Student: A leucine sits among charged side chains on one helix of our target, an antitoxin Xre/MbcA/ParS-like toxin-binding domain-containing protein from Actinomycetes. What does such a site want from a 70-residue minibinder?

The target is: MPTTHAASAAPTPTPREPSGDSPVYRHVVADTRRALTLAEIGEIVGAGERAIQKWAAGTARPEGAKRDRLLELQYVIEELSDVYKPEGVDIWLHSRQRALDGRRPLDVLKDGEFQTVLQLVQRLAGGPKVR

The starting binder is: MSREEAERILRTLLRYQLEPLGPSEPEAARLVRAVIRGEATEEEVRRVIRREPDPRDRRVMLRYLREALR

Folding the sequences together gives this model.
């Protein structure tokens, strides 16, 4: 069923796209929510919980560094999910790690050190990934 | 952004942005690696990107392609 002008596919020169969102970000938030709360995702990507809710609902999209962090977070979660069930991913992200000098992986991600966490996760998963 | 980060982001975008018609995760990985290694042309990835009807999403994928190739 076609929706109103705002909801239908139109060739108009508006800044809006017909769908109003990007499917990738709904997928990425859905994947990360299996192991993290919206608040935790927000802390890592540098956005408020309300913004994460909008991305999950498809009424807004991340841009710039927030987009990059969200996409990288999803990859970290995928790698951890090869080792742990969702509850284990949550526990691991909240637990101080000797490999991180006593820091929690969540805090290291929040500081933007994604490669540091990813390298540790890759060791847990059994070795480096092909680039 | 590192080239490694850009590569991973590009693979995620190719996989999810184009559902259900996009490449699977292994297909996206093989294609992107082939282009990075010079075994395939950049145009092969651009052709996949052009399947996306939303120009804003095409521009994001093209940005990460450029970053992955720098």

Tutor: Every structure and binding effect we discuss is computed, not measured. Each round edits the running best binder, initially this starting design.

Student: The first round is Asp57Val+Tyr64Glu, in the binder's fourth helix. Asp57 forms a salt bridge with target Arg61, and Tyr64 hydrogen-bonds to target Asp68. Is this a predicted upgrade for binding?

Tutor: No, it's a large downgrade, with no reliable pose. Valine cannot keep the salt bridge, and glutamate may repel Asp68, but either edit could be responsible.

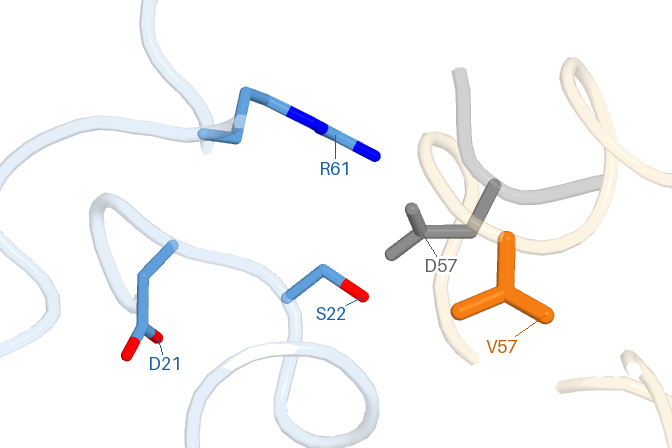
Asp57Val is shown near target Ser22 and Arg61, with the old side chain gray, the new one orange and target residues blue. In every panel, a dashed line is a polar contact in that particular model; some don't hold up in repeat predictions, and the text doesn't count them.

Student: In Asp54Leu+Arg56Glu, binder loop residue Asp54 grazes target Arg61, while fourth-helix Arg56 sits near that same positive charge. True or false: the pair is expected to cost binding.

Tutor: True, predicted binding is lost, and the binder's placement becomes uncertain. Removing a repulsion sounds helpful, so the old contacts don't explain this.

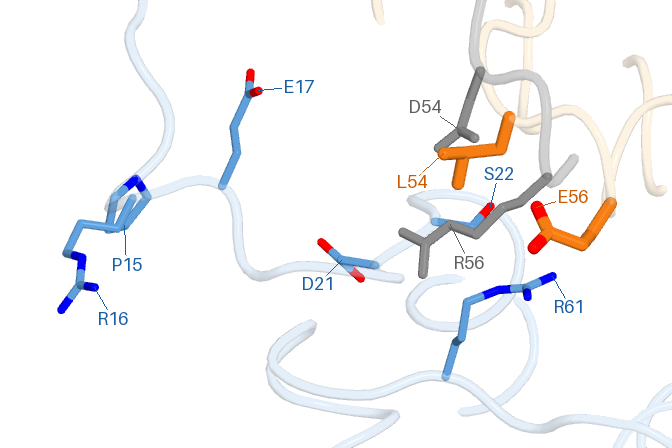
Asp54Leu+Arg56Glu is shown with target Asp21, Ser22 and Arg61.

Student: Gln17Leu+Asp54Gly changes that loop position and first-helix Gln17, which hydrogen-bonds to target Ser22 and rests against target Val24. Is the modelled effect on affinity positive, negative or null?

Tutor: Negative, and no dependable complex emerges. Leucine cannot make that hydrogen bond, and glycine may loosen the loop.

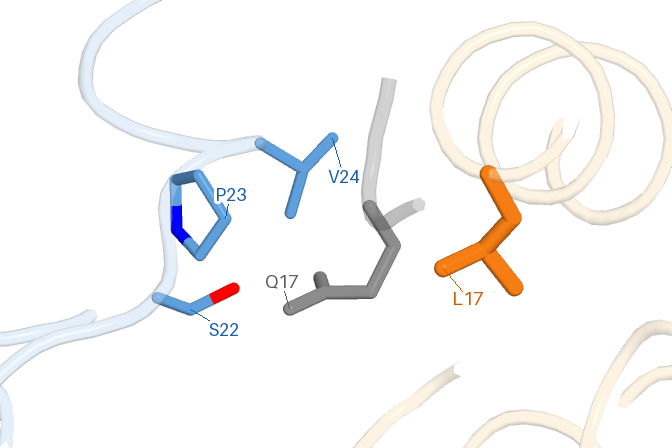
Gln17Leu is shown with target Ser22, Pro23 and Val24.

Student: Tyr64Arg alone replaces the binder's hydrogen-bond partner for target Asp68. Is it a computed upgrade over the running best?

Tutor: No, it's a steep downgrade, without a settled pose. Arginine could in principle pair with aspartate, so the aromatic ring probably matters more here than charge.

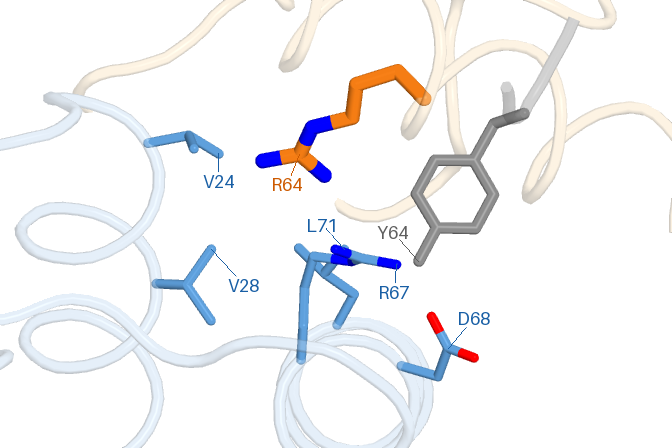
Tyr64Arg is shown with target Arg67, Asp68 and Leu71.

Student: Glu5Tyr+Thr12Leu+Gln17Asp lies along the first helix. Glu5 presses against the like-charged target Glu72, Thr12 skims target Val28 and Gln74, and Gln17 meets target Ser22 and Val24. True or false: predicted binding suffers.

Tutor: True, and badly, leaving no trustworthy pose. Leucine may crowd position 12, or aspartate may be too short to replace glutamine; this round can't separate the causes.

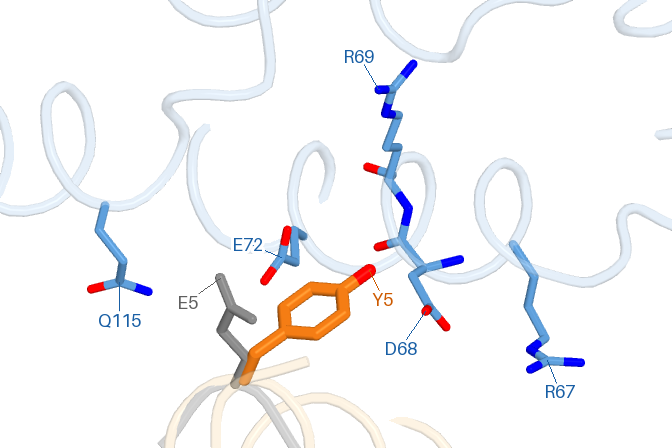
Glu5Tyr is shown with target Asp68, Arg69 and Glu72.

Student: What about Leu14Phe+Glu19Arg, on the same helix? Leu14 has no lasting target contact, while Glu19 leans on and hydrogen-bonds to target His27. Is the predicted effect on affinity positive, negative or null?

Tutor: Strongly positive, and this becomes the running best. Phe14 still has no regular partner, and Arg19 only brushes His27. Elsewhere, binder Arg8 gains a salt bridge to target Glu72, a hydrogen bond to target Gln115 and packing against target Leu118, while binder Tyr16 loses its hydrogen bond to target Asp31. The benefit may be indirect, and neither edit can claim it alone.

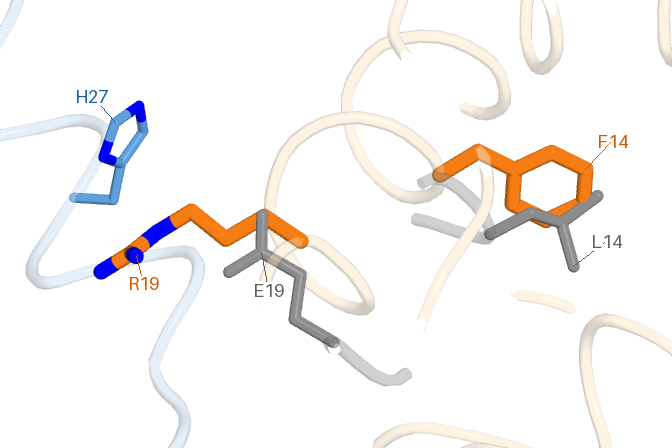
Leu14Phe+Glu19Arg is shown with target His27.

Student: Consider Arg8Gly+Tyr64Glu. Arg8 has those contacts and also lies against target Tyr75; Tyr64 now hydrogen-bonds to target Arg67 and Asp68. Is this an expected upgrade?

Tutor: No, it's a major downgrade, with no clear docking position. Glycine removes a well-connected side chain and may weaken the helix, while glutamate again puts acid near acid.

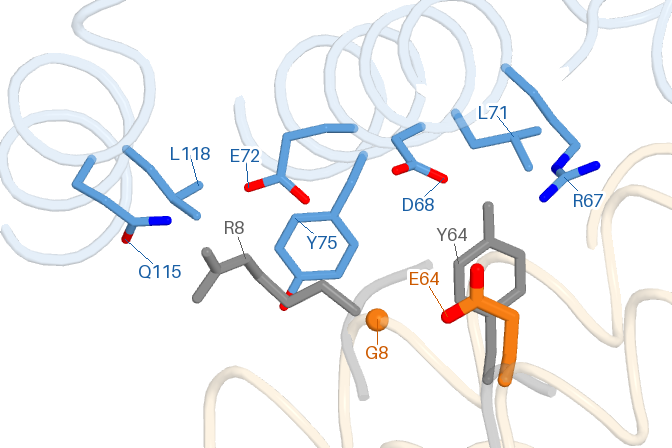
Arg8Gly+Tyr64Glu is shown with target Asp68, Glu72, Tyr75 and Gln115.

Student: Thr12Val changes a threonine now nestled against target Gln74. True or false: it costs modelled binding.

Tutor: False; it gains predicted binding and is carried forward. Val12 touches both Gln74 and Tyr75 of the target. The pose shifts, bringing binder Ile9 against target Glu72 and binder Tyr16 against target Val28, while binder Gln17 loses its bond to target Ser22. Swapping a hydroxyl for a methyl probably suits the tyrosine ring without adding much bulk.

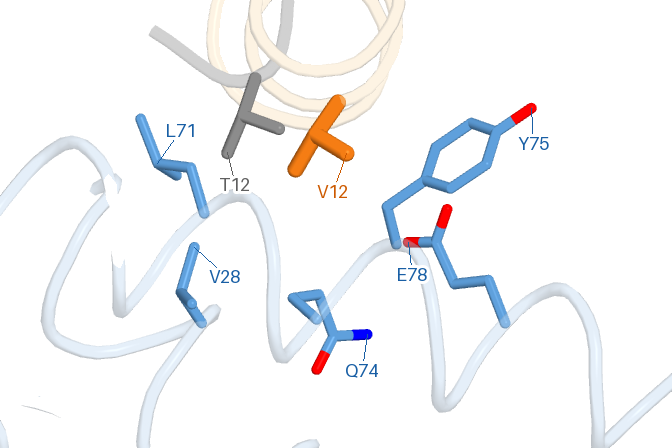
Thr12Val is shown with target Leu71, Gln74 and Tyr75.

Student: In first-helix Ile9Val+Arg15Gly, Ile9 contacts target Asp68, Leu71 and Glu72, and Arg15 forms a salt bridge with target Glu78. Which way does computed affinity move, if at all?

Tutor: Sharply down, with no credible pose. Reduced packing, the missing bridge and a floppier helix could all contribute.

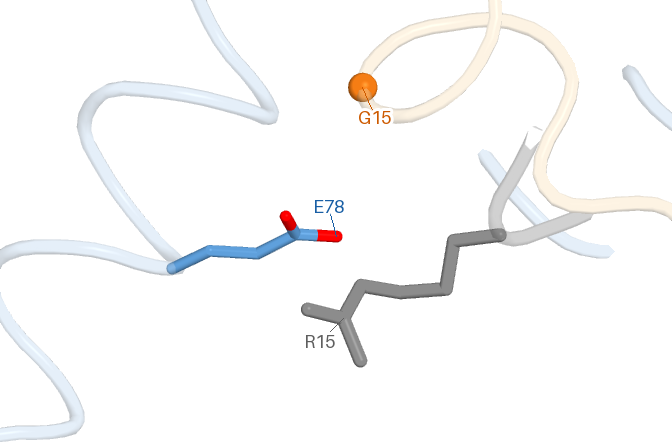
Arg15Gly is shown with target Glu78.

Student: Is Leu13Val+Tyr64Gln a predicted upgrade? First-helix Leu13 rests on target Leu71, the leucine we began with, and Tyr64 bonds to target Arg67 and Asp68.

Tutor: No, it's a large downgrade, and the arrangement is unresolved. Valine may not reach Leu71, and glutamine offers hydrogen bonds but no ring.

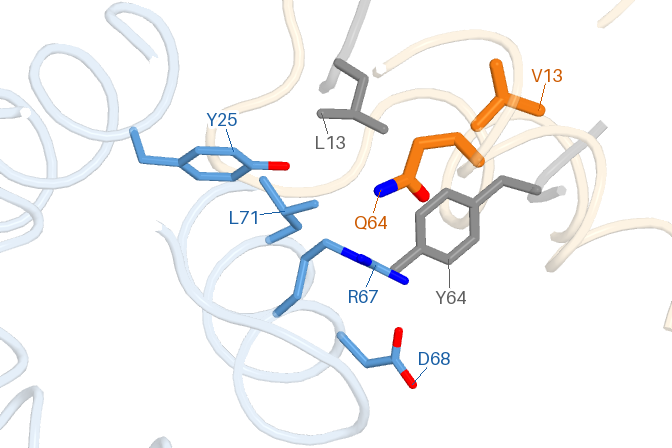
Leu13Val+Tyr64Gln is shown with target Arg67, Asp68 and Leu71.

Student: Leu13Arg+Val60Ile changes the same binder leucine and fourth-helix Val60, which lies against target Arg67. True or false: expected binding drops.

Tutor: True, by a wide margin, and no pose is convincing. A charge facing Leu71 is a plausible cause, though the bulkier isoleucine could also interfere.

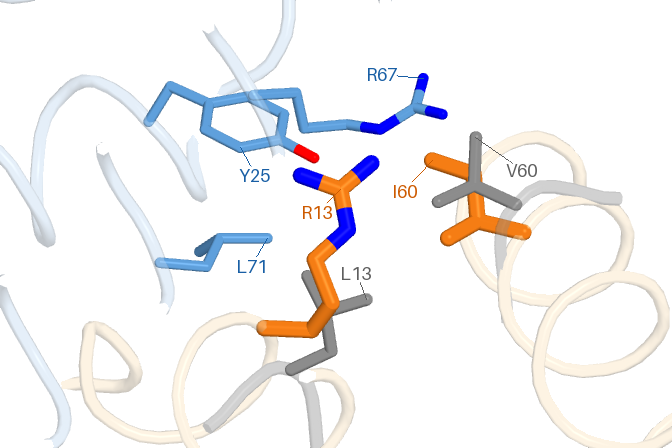
Leu13Arg+Val60Ile is shown with target Tyr25, Arg67 and Leu71.

Student: Take Glu5Arg+Tyr16Ile+Tyr64Phe. Glu5 sits against target Glu72. Tyr16 covers target Val24, His27 and Val28 and now hydrogen-bonds to target Asp31 and Gln74. Tyr64 bonds to target Arg67 and Asp68. Is the predicted effect positive, negative or null?

Tutor: Positive, so all three enter the running best. Arg5 forms a salt bridge with Glu72, Ile16 fits against Val24 and His27, and Phe64 lies against Asp68. Binder Arg19 also gains a bridge to Asp31. Turning repulsion into attraction likely helps, and the tyrosine hydroxyls seem dispensable, but no edit is isolated.

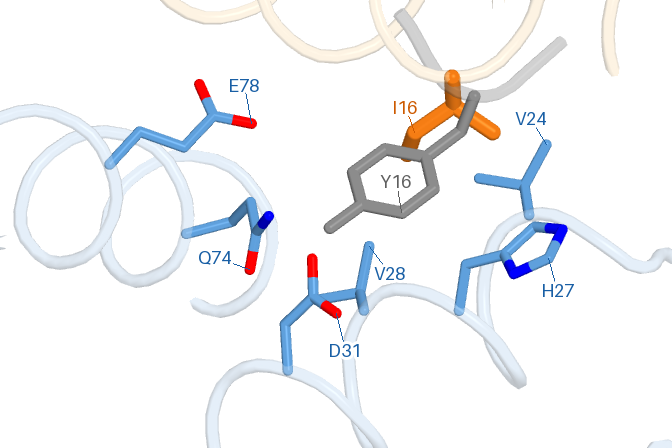
Tyr16Ile is shown with target Val24, His27, Val28 and Asp31.

Student: Arg11Leu replaces a first-helix arginine that only grazes target Tyr75. Is that an upgrade in modelled binding?

Tutor: No, it's a severe downgrade. Leu11 finds no stable contact, binder Arg19 loses its bridge to target Asp31, and binder Arg56 lets go of target Gly20. The local contacts don't explain so large an effect.

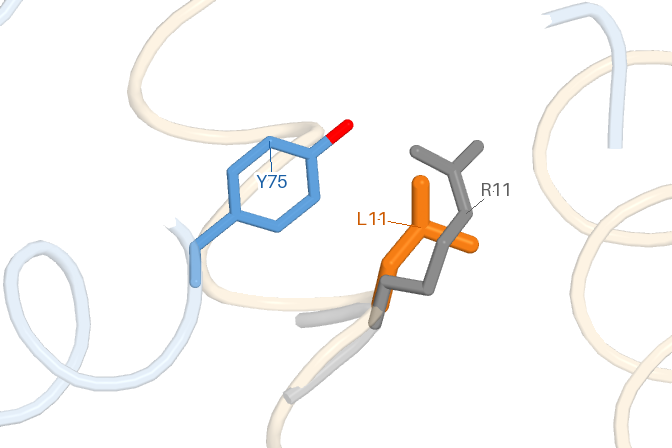
Arg11Leu is shown with target Tyr75.

Student: In Arg8Asp+Arg19Ala+Asp57Glu, the old residues form salt bridges with target Glu72, Asp31 and Arg61, respectively, and Asp57 also bonds to target Ser22. True or false: this costs predicted binding.

Tutor: True, a great deal, and the pose is undetermined. Aspartate probably repels Glu72, alanine cannot bridge, and glutamate may overreach despite keeping its charge.

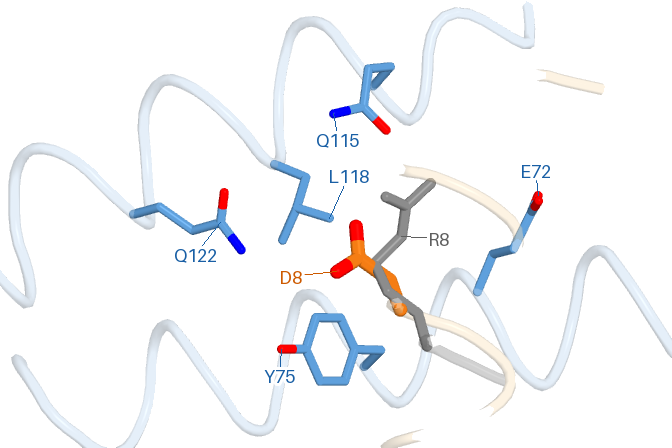
Arg8Asp is shown with target Glu72, Tyr75, Gln115 and Leu118.

Student: Arg19Leu changes only the partner of target Asp31. Is the computed effect on affinity positive, negative or null?

Tutor: Strongly negative. Leu19 makes no persistent contact, and the binder shifts. This suggests the arginine's charge and reach help anchor that end of the first helix.

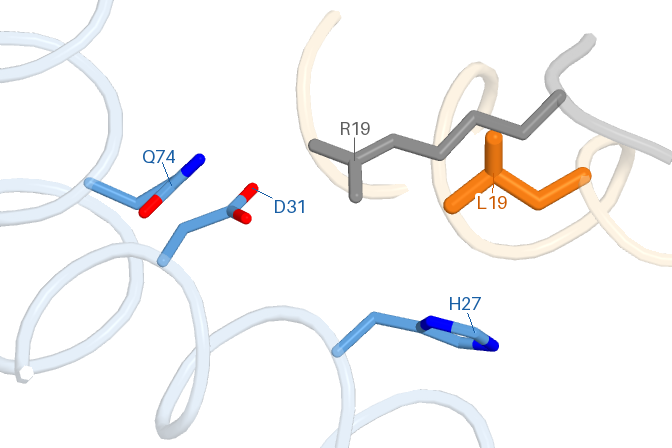
Arg19Leu is shown with target His27, Asp31 and Gln74.

Student: Is Glu25Gly+Ile36Glu+Asp54Tyr an expected upgrade? Binder loop residue Glu25 and second-helix Ile36 have no regular target contacts, and Asp54 just skims target Asp21, Ser22 and Arg61.

Tutor: No, it's a large downgrade, with no reliable placement. The contacts explain little; the edits might disturb the binder's own fold or crowd the target's loop.

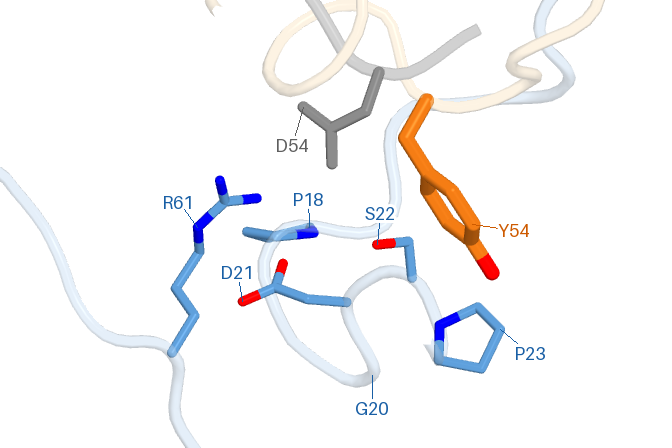
Asp54Tyr is shown with target Asp21, Ser22 and Arg61.

Student: With Ile16Asp+Arg19Glu+Asp57Val, the old contacts are Ile16 with target Val24 and His27, Arg19 with target Asp31, and Asp57 with target Ser22 and Arg61. True or false: modelled binding falls.

Tutor: True, it falls far, and no pose can be trusted. Two salt bridges become impossible, and the new acids would likely face a nonpolar valine and an aspartate.

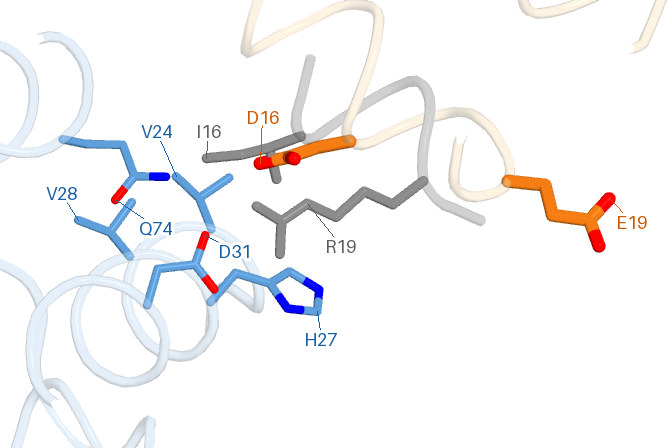
Ile16Asp+Arg19Glu is shown with target Val24, His27 and Asp31.

Student: Which design is best overall?

Tutor: The one carrying Glu5Arg+Thr12Val+Leu14Phe+Tyr16Ile+Glu19Arg+Tyr64Phe. Its predicted binding ranks far above the start's, and its interface is modelled with confidence.

Its sequence is: MSRERAERILRVLFRIQLRPLGPSEPEAARLVRAVIRGEATEEEVRRVIRREPDPRDRRVMLRFLREALR

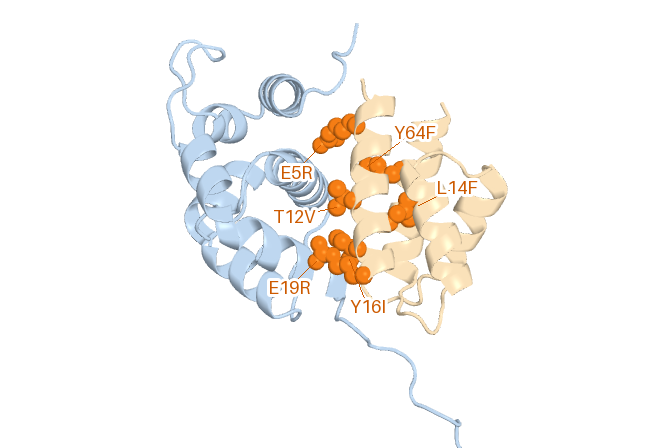
The final complex shows the target in pale blue and the binder in pale orange, with side chains that differ from the start as orange spheres.

Student: So what does this target want from a binder?

Tutor: The predictions favor a first helix that meets the target's acids with arginines: binder positions 5 and 8 at Glu72, 15 at Glu78, and 19 at Asp31. Between them they favor aliphatic side chains, with Ile9 and Leu13 on target Leu71, Val12 against target Gln74 and Tyr75, and Ile16 against target Val24 and His27. On the binder's fourth helix they favor Asp57 facing target Arg61, Val60 on target Arg67, and an aromatic ring at 64.

Single edits support Val12, Arg19 and the ring, and also keeping binder Arg11 despite its slight contact; the rest is inferred from contacts and combined edits. The predictions argue against acids facing the target's acids, charges on its nonpolar patch, glycine in the first helix, and trading the ring at 64 for a flexible polar side chain.